Mutating a nanobody against a plasmid stabilization protein

The target is a plasmid stabilization protein from Verrucomicrobiaceae, or possibly one domain of it: MTVHVLRSAHEDILKAARFYEKQEKGLGERVIAFLETEVMKLGETAGIHPVHRGFYRAVVQGAFPYYLIYYTVDSKGVHVRAILDHRRNPSKIRRRLRDV

The starting nanobody, numbered sequentially like the target, is: QVQLQESGGGLVQAGGSLRLSCAASGSISSLNSMTWYRQAPGKQREWVATMLGRLIKSYASSVEGRFTLSRDNAKNTVYLQMNSLKPEDTAVYYCNLRDDDDDYWGQGTQVTVSS

Here is the predicted structure of the unmutated complex.
């Protein structure tokens, strides 16, 4: 399947990268590469994840295991709507998902 | 100091194609994103497409399926291939580079699609 990433999810990745870059030079680039790989895997695994509040939700595993990828699937492919740190306040996550 | 130069605009008939380029010069971090915006006369600037890294591309619904982003890292250049152009695509197209906390803009390139 083709993977489409909404602008809001692009901003989520960039925000994550900036956060880690402040902790260690070069770590932001590693986070971008890691999240790109996880997002692109959805082209093969789309639809296997549990549904939460109307979105498929993939729990990211590996080097940066704190992110949830929220996505939908239609005839044009996979649409990544948000990539959120699952340690955030659940009400902030719910609010964000209303807007995507 | 980063400078952006757009090119590839012009006049084309509806159904035609153009390829826009945005070339960046200067010192650029790897945490950048490259975005195309457009602005038609009397309208607000509109997001068109964004490229993050090598693989992640996002498009406005009005251009999805017709416009395609690509990147040449050796030239620090992002391309916007515009196919099946419509009169509504007529605008000045601006390239934006977001590099950490810095935000850079080109001067724009005119795209005119005649019916």
């Amino acid at each position: 399947m083709t993977v489409h990433v909404l602008r809001s999810a692009h901003e989520d990745i960039l925000k994550a990268a900036r956060f880690y870059e402040k902790q260690e030079k070069g770590l932001g680039e590693r986070v971008i590469a890691f999240l790109e790989t996880e997002v692109m895997k959805l082209g093969e695994t789309a639809g296997i994840h549990p549904v939460h509040r109307g979105f498929y939700r993939a729990v990211v595993q590996g080097a940066f295991p704190y992110y949830l990828i929220y996505y939908t699937v239609d005839s044009k492919g996979v649409h990544v709507r948000a990539i959120l740190d699952h340690r955030r306040n659940p009400s902030k996550i719910r609010r964000r998902l209303r807007d995507v | 100091q980063v400078q952006l130069q757009e090119s590839g605009g012009g006049l084309v008939q509806a159904g035609g194609s153009l390829r826009l380029s945005c070339a960046a010069s200067g010192s650029i971090s790897s945490l950048n994103s490259m975005t195309w915006y457009r602005q038609a006369p009397g309208k607000q600037r509109e997001w068109v497409a964004t490229m993050l890294g090598r693989l992640i591309k996002s498009y406005a619904s009005s251009v999805e399926g017709r416009f395609t982003l690509s990147r040449d890292n050796a030239k620090n250049t992002v391309y916007l291939q515009m196919n099946s152009l419509k009169p509504e695509d007529t605008a000045v197209y601006y390239c934006n580079l977001r590099d950490d906390d810095d935000d850079y803009w080109g001067q724009g390139t005119q795209v005119t699609v005649s019916s």

All structures here are model-generated, and all binding effects are predicted from them rather than measured.

We begin with L55E in the binder's CDR2. L55 packs against the target's E36 and M40, and its backbone hydrogen-bonds to E36. The model expects binding to fall, and cannot place the variant reliably. Repulsion between neighboring glutamates may contribute. The starting design remains our reference, the best so far.

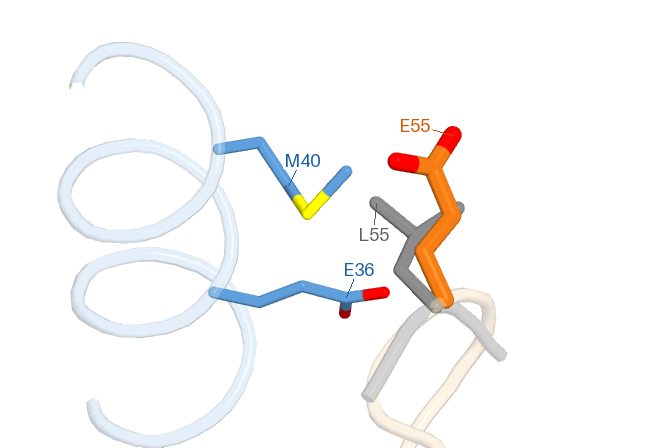
L55E beside target E36 and M40, with the old side chain gray, the new one orange and target residues blue. Dashes in these pictures mark polar contacts in a single prediction; a bond that most other predictions lack is treated as absent in the text.

Next come S30G in CDR1 and R98E in CDR3. S30 hydrogen-bonds to target E29, while R98 forms a salt bridge with target E11 and lies near the like-charged R18. Once both are made, the predicted interaction is undermined, and the pose is uncertain. Facing E11 with another acid is a plausible cause, though the mutations are not separated.

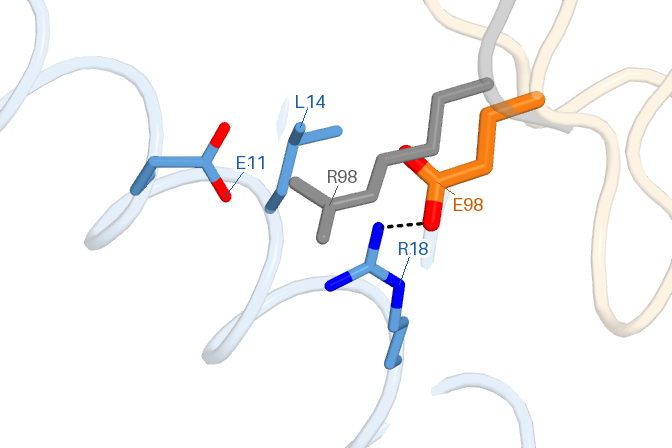
R98E with target E11, L14 and R18.

The next step pairs S30R with L31Y. Besides S30's bond to target E29, this involves L31, which nestles among the target's A17, E21, G28, E29 and I32. The predicted effect is unfavorable, with no dependable pose. Both replacements are bulkier, so crowding is possible. Neither is kept.

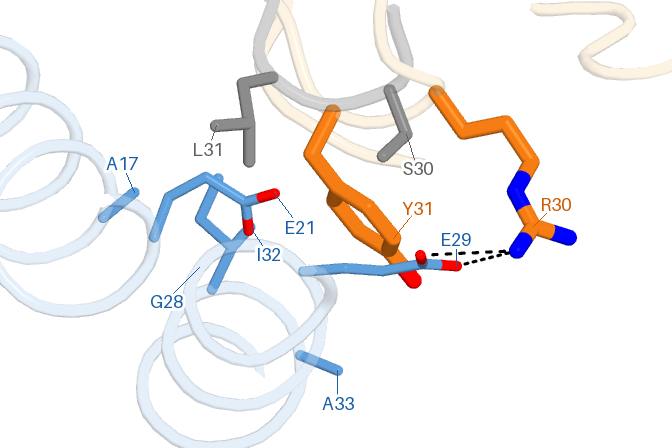
L31Y and S30R with target A17, E21, G28, E29 and I32.

S58I changes a CDR2 serine that touches target H10 and hydrogen-bonds to the backbone of V5, in a target strand. The variant's affinity is estimated to be lower than the reference's. Its placement is uncertain, but isoleucine has no hydroxyl to make that bond, which likely matters.

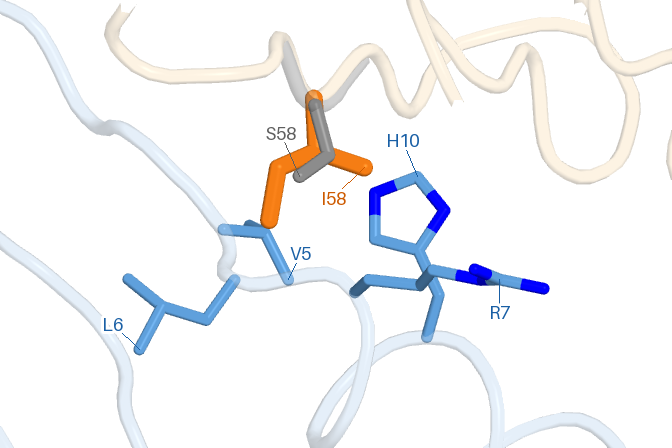
S58I laid onto the earlier design's pose, with target V5, L6, R7 and H10.

R54K and D100S alter residues that hydrogen-bond through their backbones, to target E36 and R18 respectively. Following these mutations, the modelled complex shows essentially unchanged binding. Both bonds survive, and binder L52 gains contact with target L14. Backbone bonds need no particular side chain, which may explain the tolerance. The reference stands.

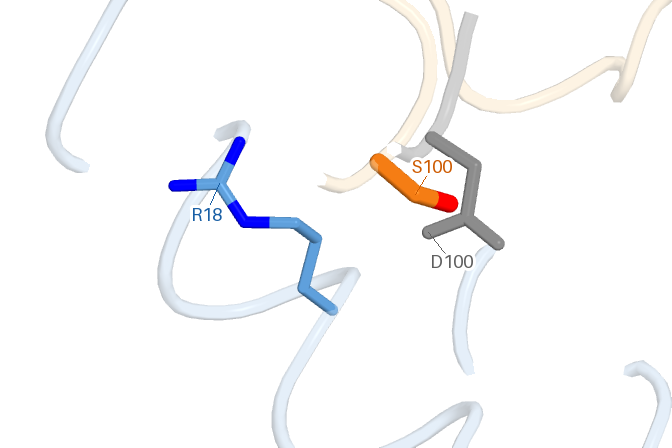
D100S beside target R18.

L31V shortens the CDR1 leucine lying among target A17, E21, G28, E29 and I32. The model expects binding to rise. Valine keeps all those neighbors except E29. Binder S30 loses its hydrogen bond to E29, while I56 gains a backbone bond to target E36. A compact hydrophobic group may let the loops settle better. This becomes the reference.

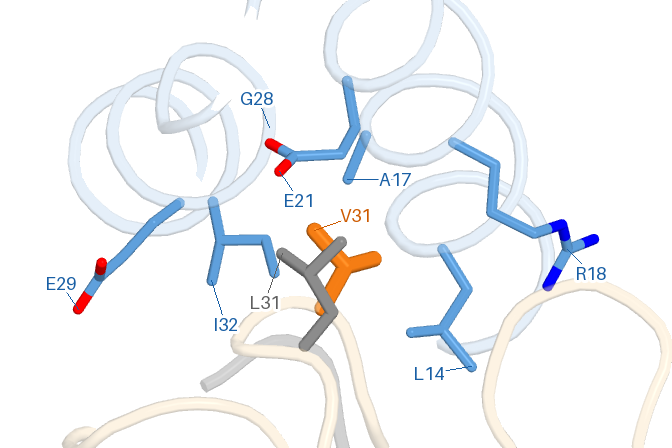
L31V among target A17, E21, G28, E29 and I32.

D100L replaces a CDR3 aspartate that now rests against target R18. Once it is made, the predicted interaction is strengthened. Leucine packs against target E21, and binder D101 gains a salt bridge with target K22. Probably the leucine covers the nonpolar stem of E21, where an acid would be unwelcome. We carry L100 forward.

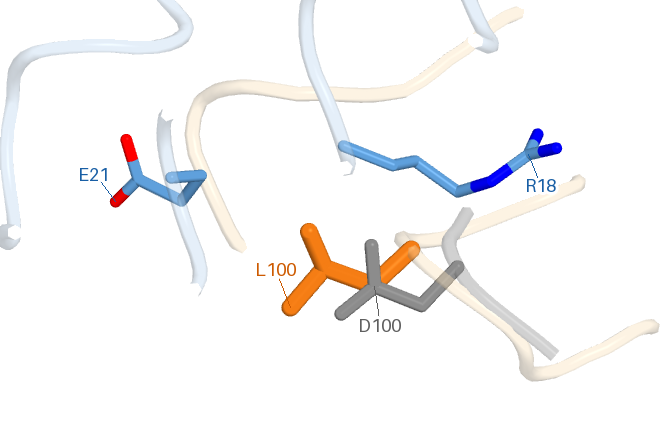
D100L with target R18 and E21.

Now take R98Q with L100D. R98 pairs with target E11, and L100 lies against target E21. The computed effect is unfavorable. Q98 loses the salt bridge and only grazes target R18, D100 bonds to R18 through its backbone, and binder D101 loses salt bridges to R18 and K22. Either mutation could be responsible, and both are dropped.

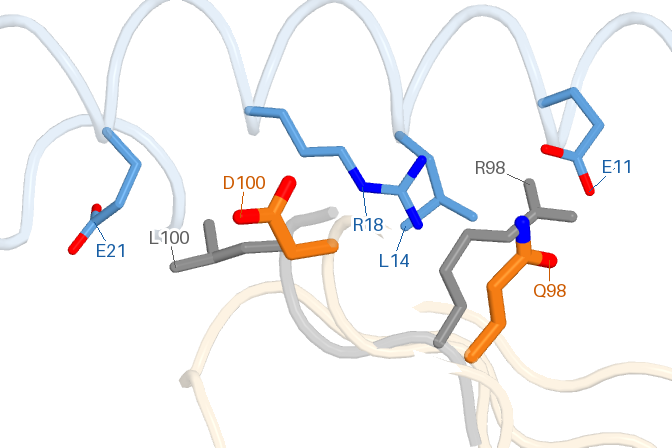
R98Q and L100D with target E11, L14, R18 and E21.

S30R is next combined with L52H. S30 touches target E29, and L52, in CDR2, sits on the target's helical H10, I13 and L14. Affinity is estimated to be far lower than the reference's, and no reliable pose emerges. Polar histidine may suit this largely hydrophobic patch poorly, but S30R also appeared in an earlier setback, so the cause is unresolved.

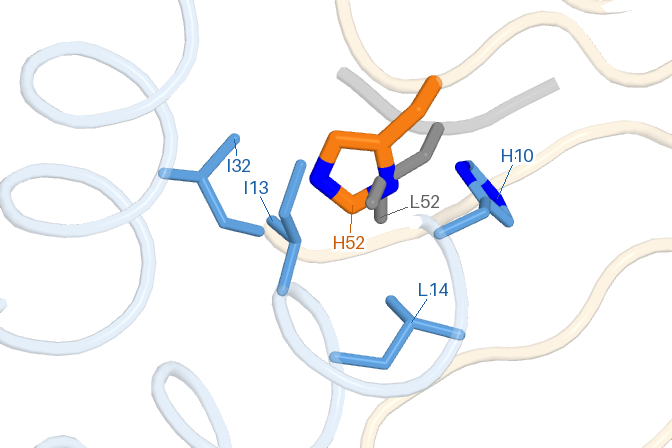
L52H with target H10, I13, L14 and I32.

The following step joins S30G and L55E. S30 contacts target E29, while L55 packs against target E36 and bonds to it through the backbone. With both mutations, the modelled complex shows improved binding, and becomes the reference. G30 merely brushes target E29 and I32, E55 keeps both contacts with E36, and binder I56 loses its backbone bond there. These contacts do not explain the gain. Note that L55E alone was unfavorable in the starting design, so charge repulsion cannot be a general rule here; context seems to matter.

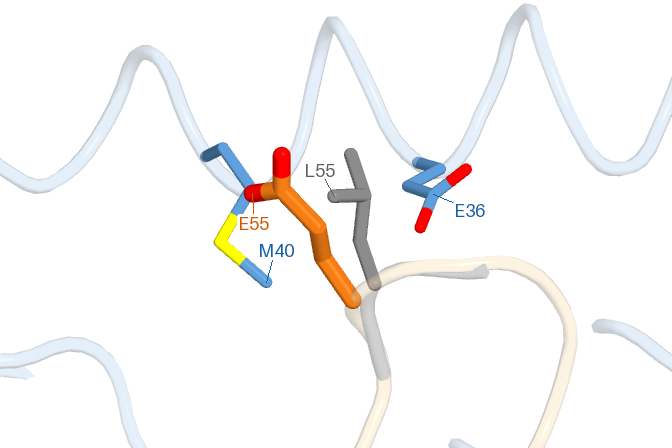
L55E with target E36 and M40.

S33R enlarges a CDR1 serine that touches target L14. The model expects binding to fall. R33 forms a salt bridge with target E11, but binder R98 loses its own. Binder Y37 also loses a hydrogen bond to target R7, and L52 loses contact with L14. The arginine apparently competes for an acid that already has a partner. We keep S33.

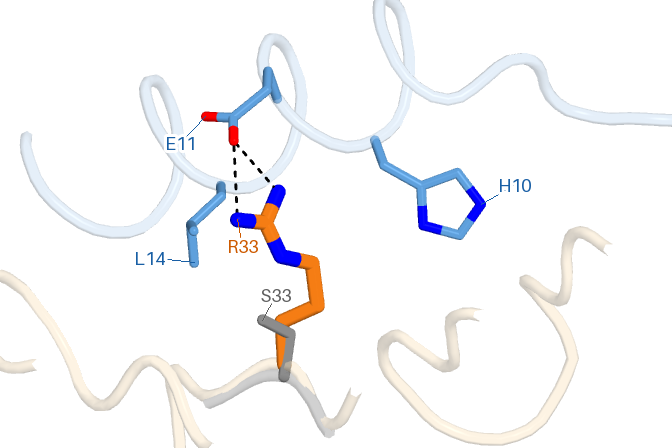
S33R with target H10, E11 and L14.

T50N changes a CDR2 threonine lying against target H10. Once it is made, the predicted interaction is strengthened. Asparagine still packs there, and binder S33 gains a hydrogen bond to H10. Removing threonine's branch near the backbone may ease the fit around the histidine ring. N50 joins the reference.

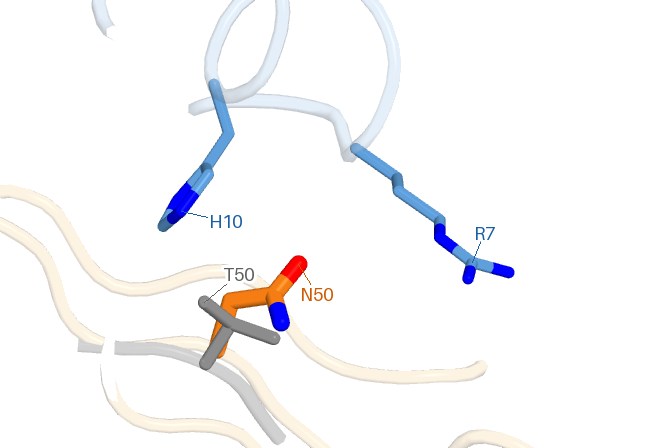
T50N with target R7 and H10.

I56S removes a CDR2 side chain that packs against target V5, I13 and E36. The computed effect is roughly neutral. S56 hydrogen-bonds to target H10 and E36, and binder N50, K57 and S58 gain bonds too, while S33 loses its bond to H10 and V31 leaves target I32. New polar contacts seem only to offset what is lost. I56 stays.

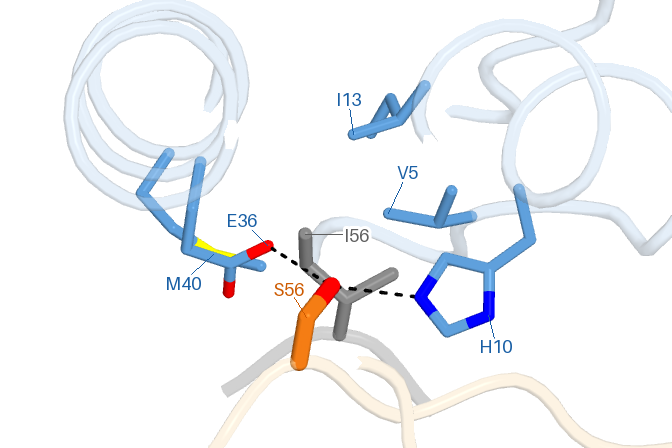
I56S with target V5, H10, I13, E36 and M40.

E55D shortens the glutamate that now touches target E36 and M40. Affinity is estimated to be close to the reference's. Aspartate loses M40 and brings its charge near E36, but keeps the backbone bond to E36, which perhaps matters more. E55 is retained.

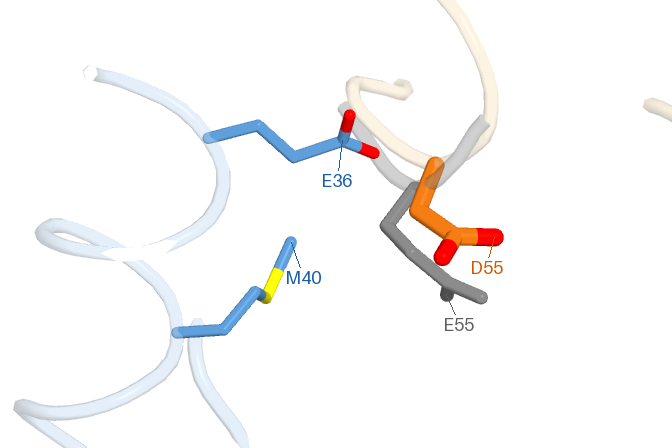
E55D with target E36 and M40.

L100D is now made alone. L100 packs against target E21, and its backbone bonds to R18. Following the mutation, the modelled complex shows impaired binding. Aspartate loses both contacts and scarcely reaches R18. This mirrors the earlier gain from D100L and supports a preference for nonpolar packing beside E21. L100 stays.

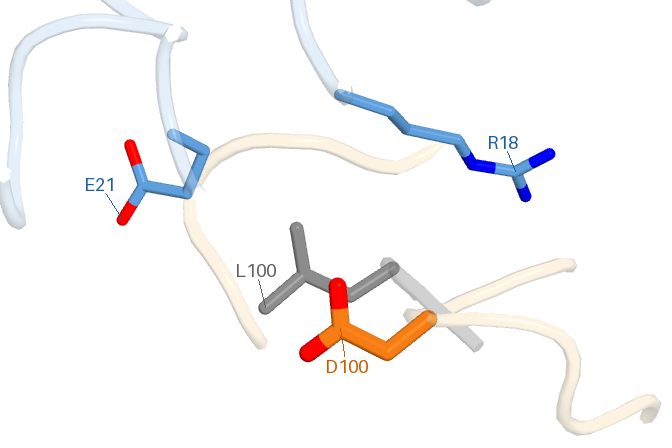
L100D with target R18 and E21.

Consider G30A with N50S. G30 lightly touches target E29 and I32, and N50 rests on target H10. The model expects binding to rise. Alanine packs against E29, and serine maintains contact with H10. The added methyl or the smaller residue beside the histidine could help, but we cannot tell which. Both are kept.

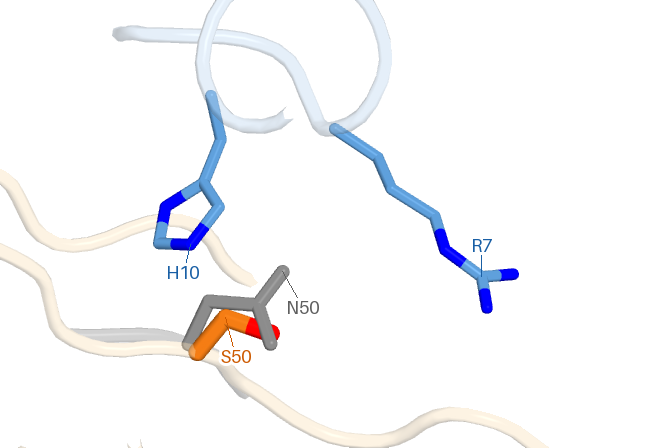
N50S with target R7 and H10.

This last reference is the best design overall. It carries S30A, L31V, T50S, L55E and D100L, has a confidently modelled interface, and is predicted to bind far better than the start.

Its sequence is: QVQLQESGGGLVQAGGSLRLSCAASGSISAVNSMTWYRQAPGKQREWVASMLGREIKSYASSVEGRFTLSRDNAKNTVYLQMNSLKPEDTAVYYCNLRDLDDDYWGQGTQVTVSS

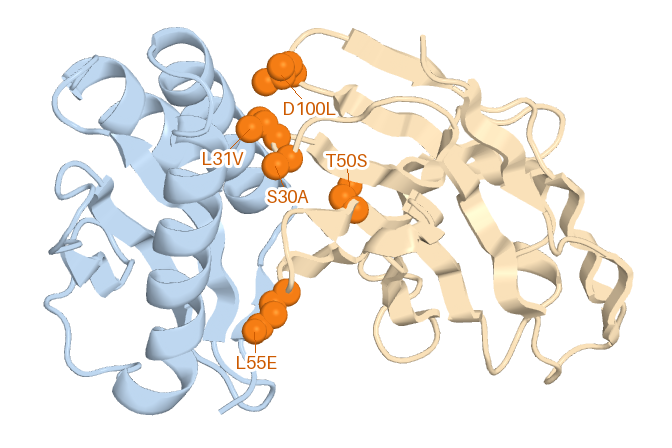
The final complex, with the target pale blue, the binder pale orange and side chains that differ from the start as orange spheres.

What does this target want? The predictions favor small or compact residues along its helical face: alanine at binder position 30 against target E29, valine at 31 among A17, G28 and I32, and serine or asparagine at 50 against H10. They favor leucine at 100 beside target E21 and, less conclusively, at 52 over I13 and L14. The polar contacts to preserve run from binder S58 to the backbone of target V5, S33 to H10, R98 to E11 and D101 to K22. Binder positions 54 to 56 hold target E36 largely through backbone bonds and accept some variety, depending on context.

The predictions argue against arginine at binder position 33, isoleucine at 58 and aspartate at 100. Arginine at 30, tyrosine at 31, histidine at 52 and replacing R98 also look risky, although each was tested only alongside another mutation.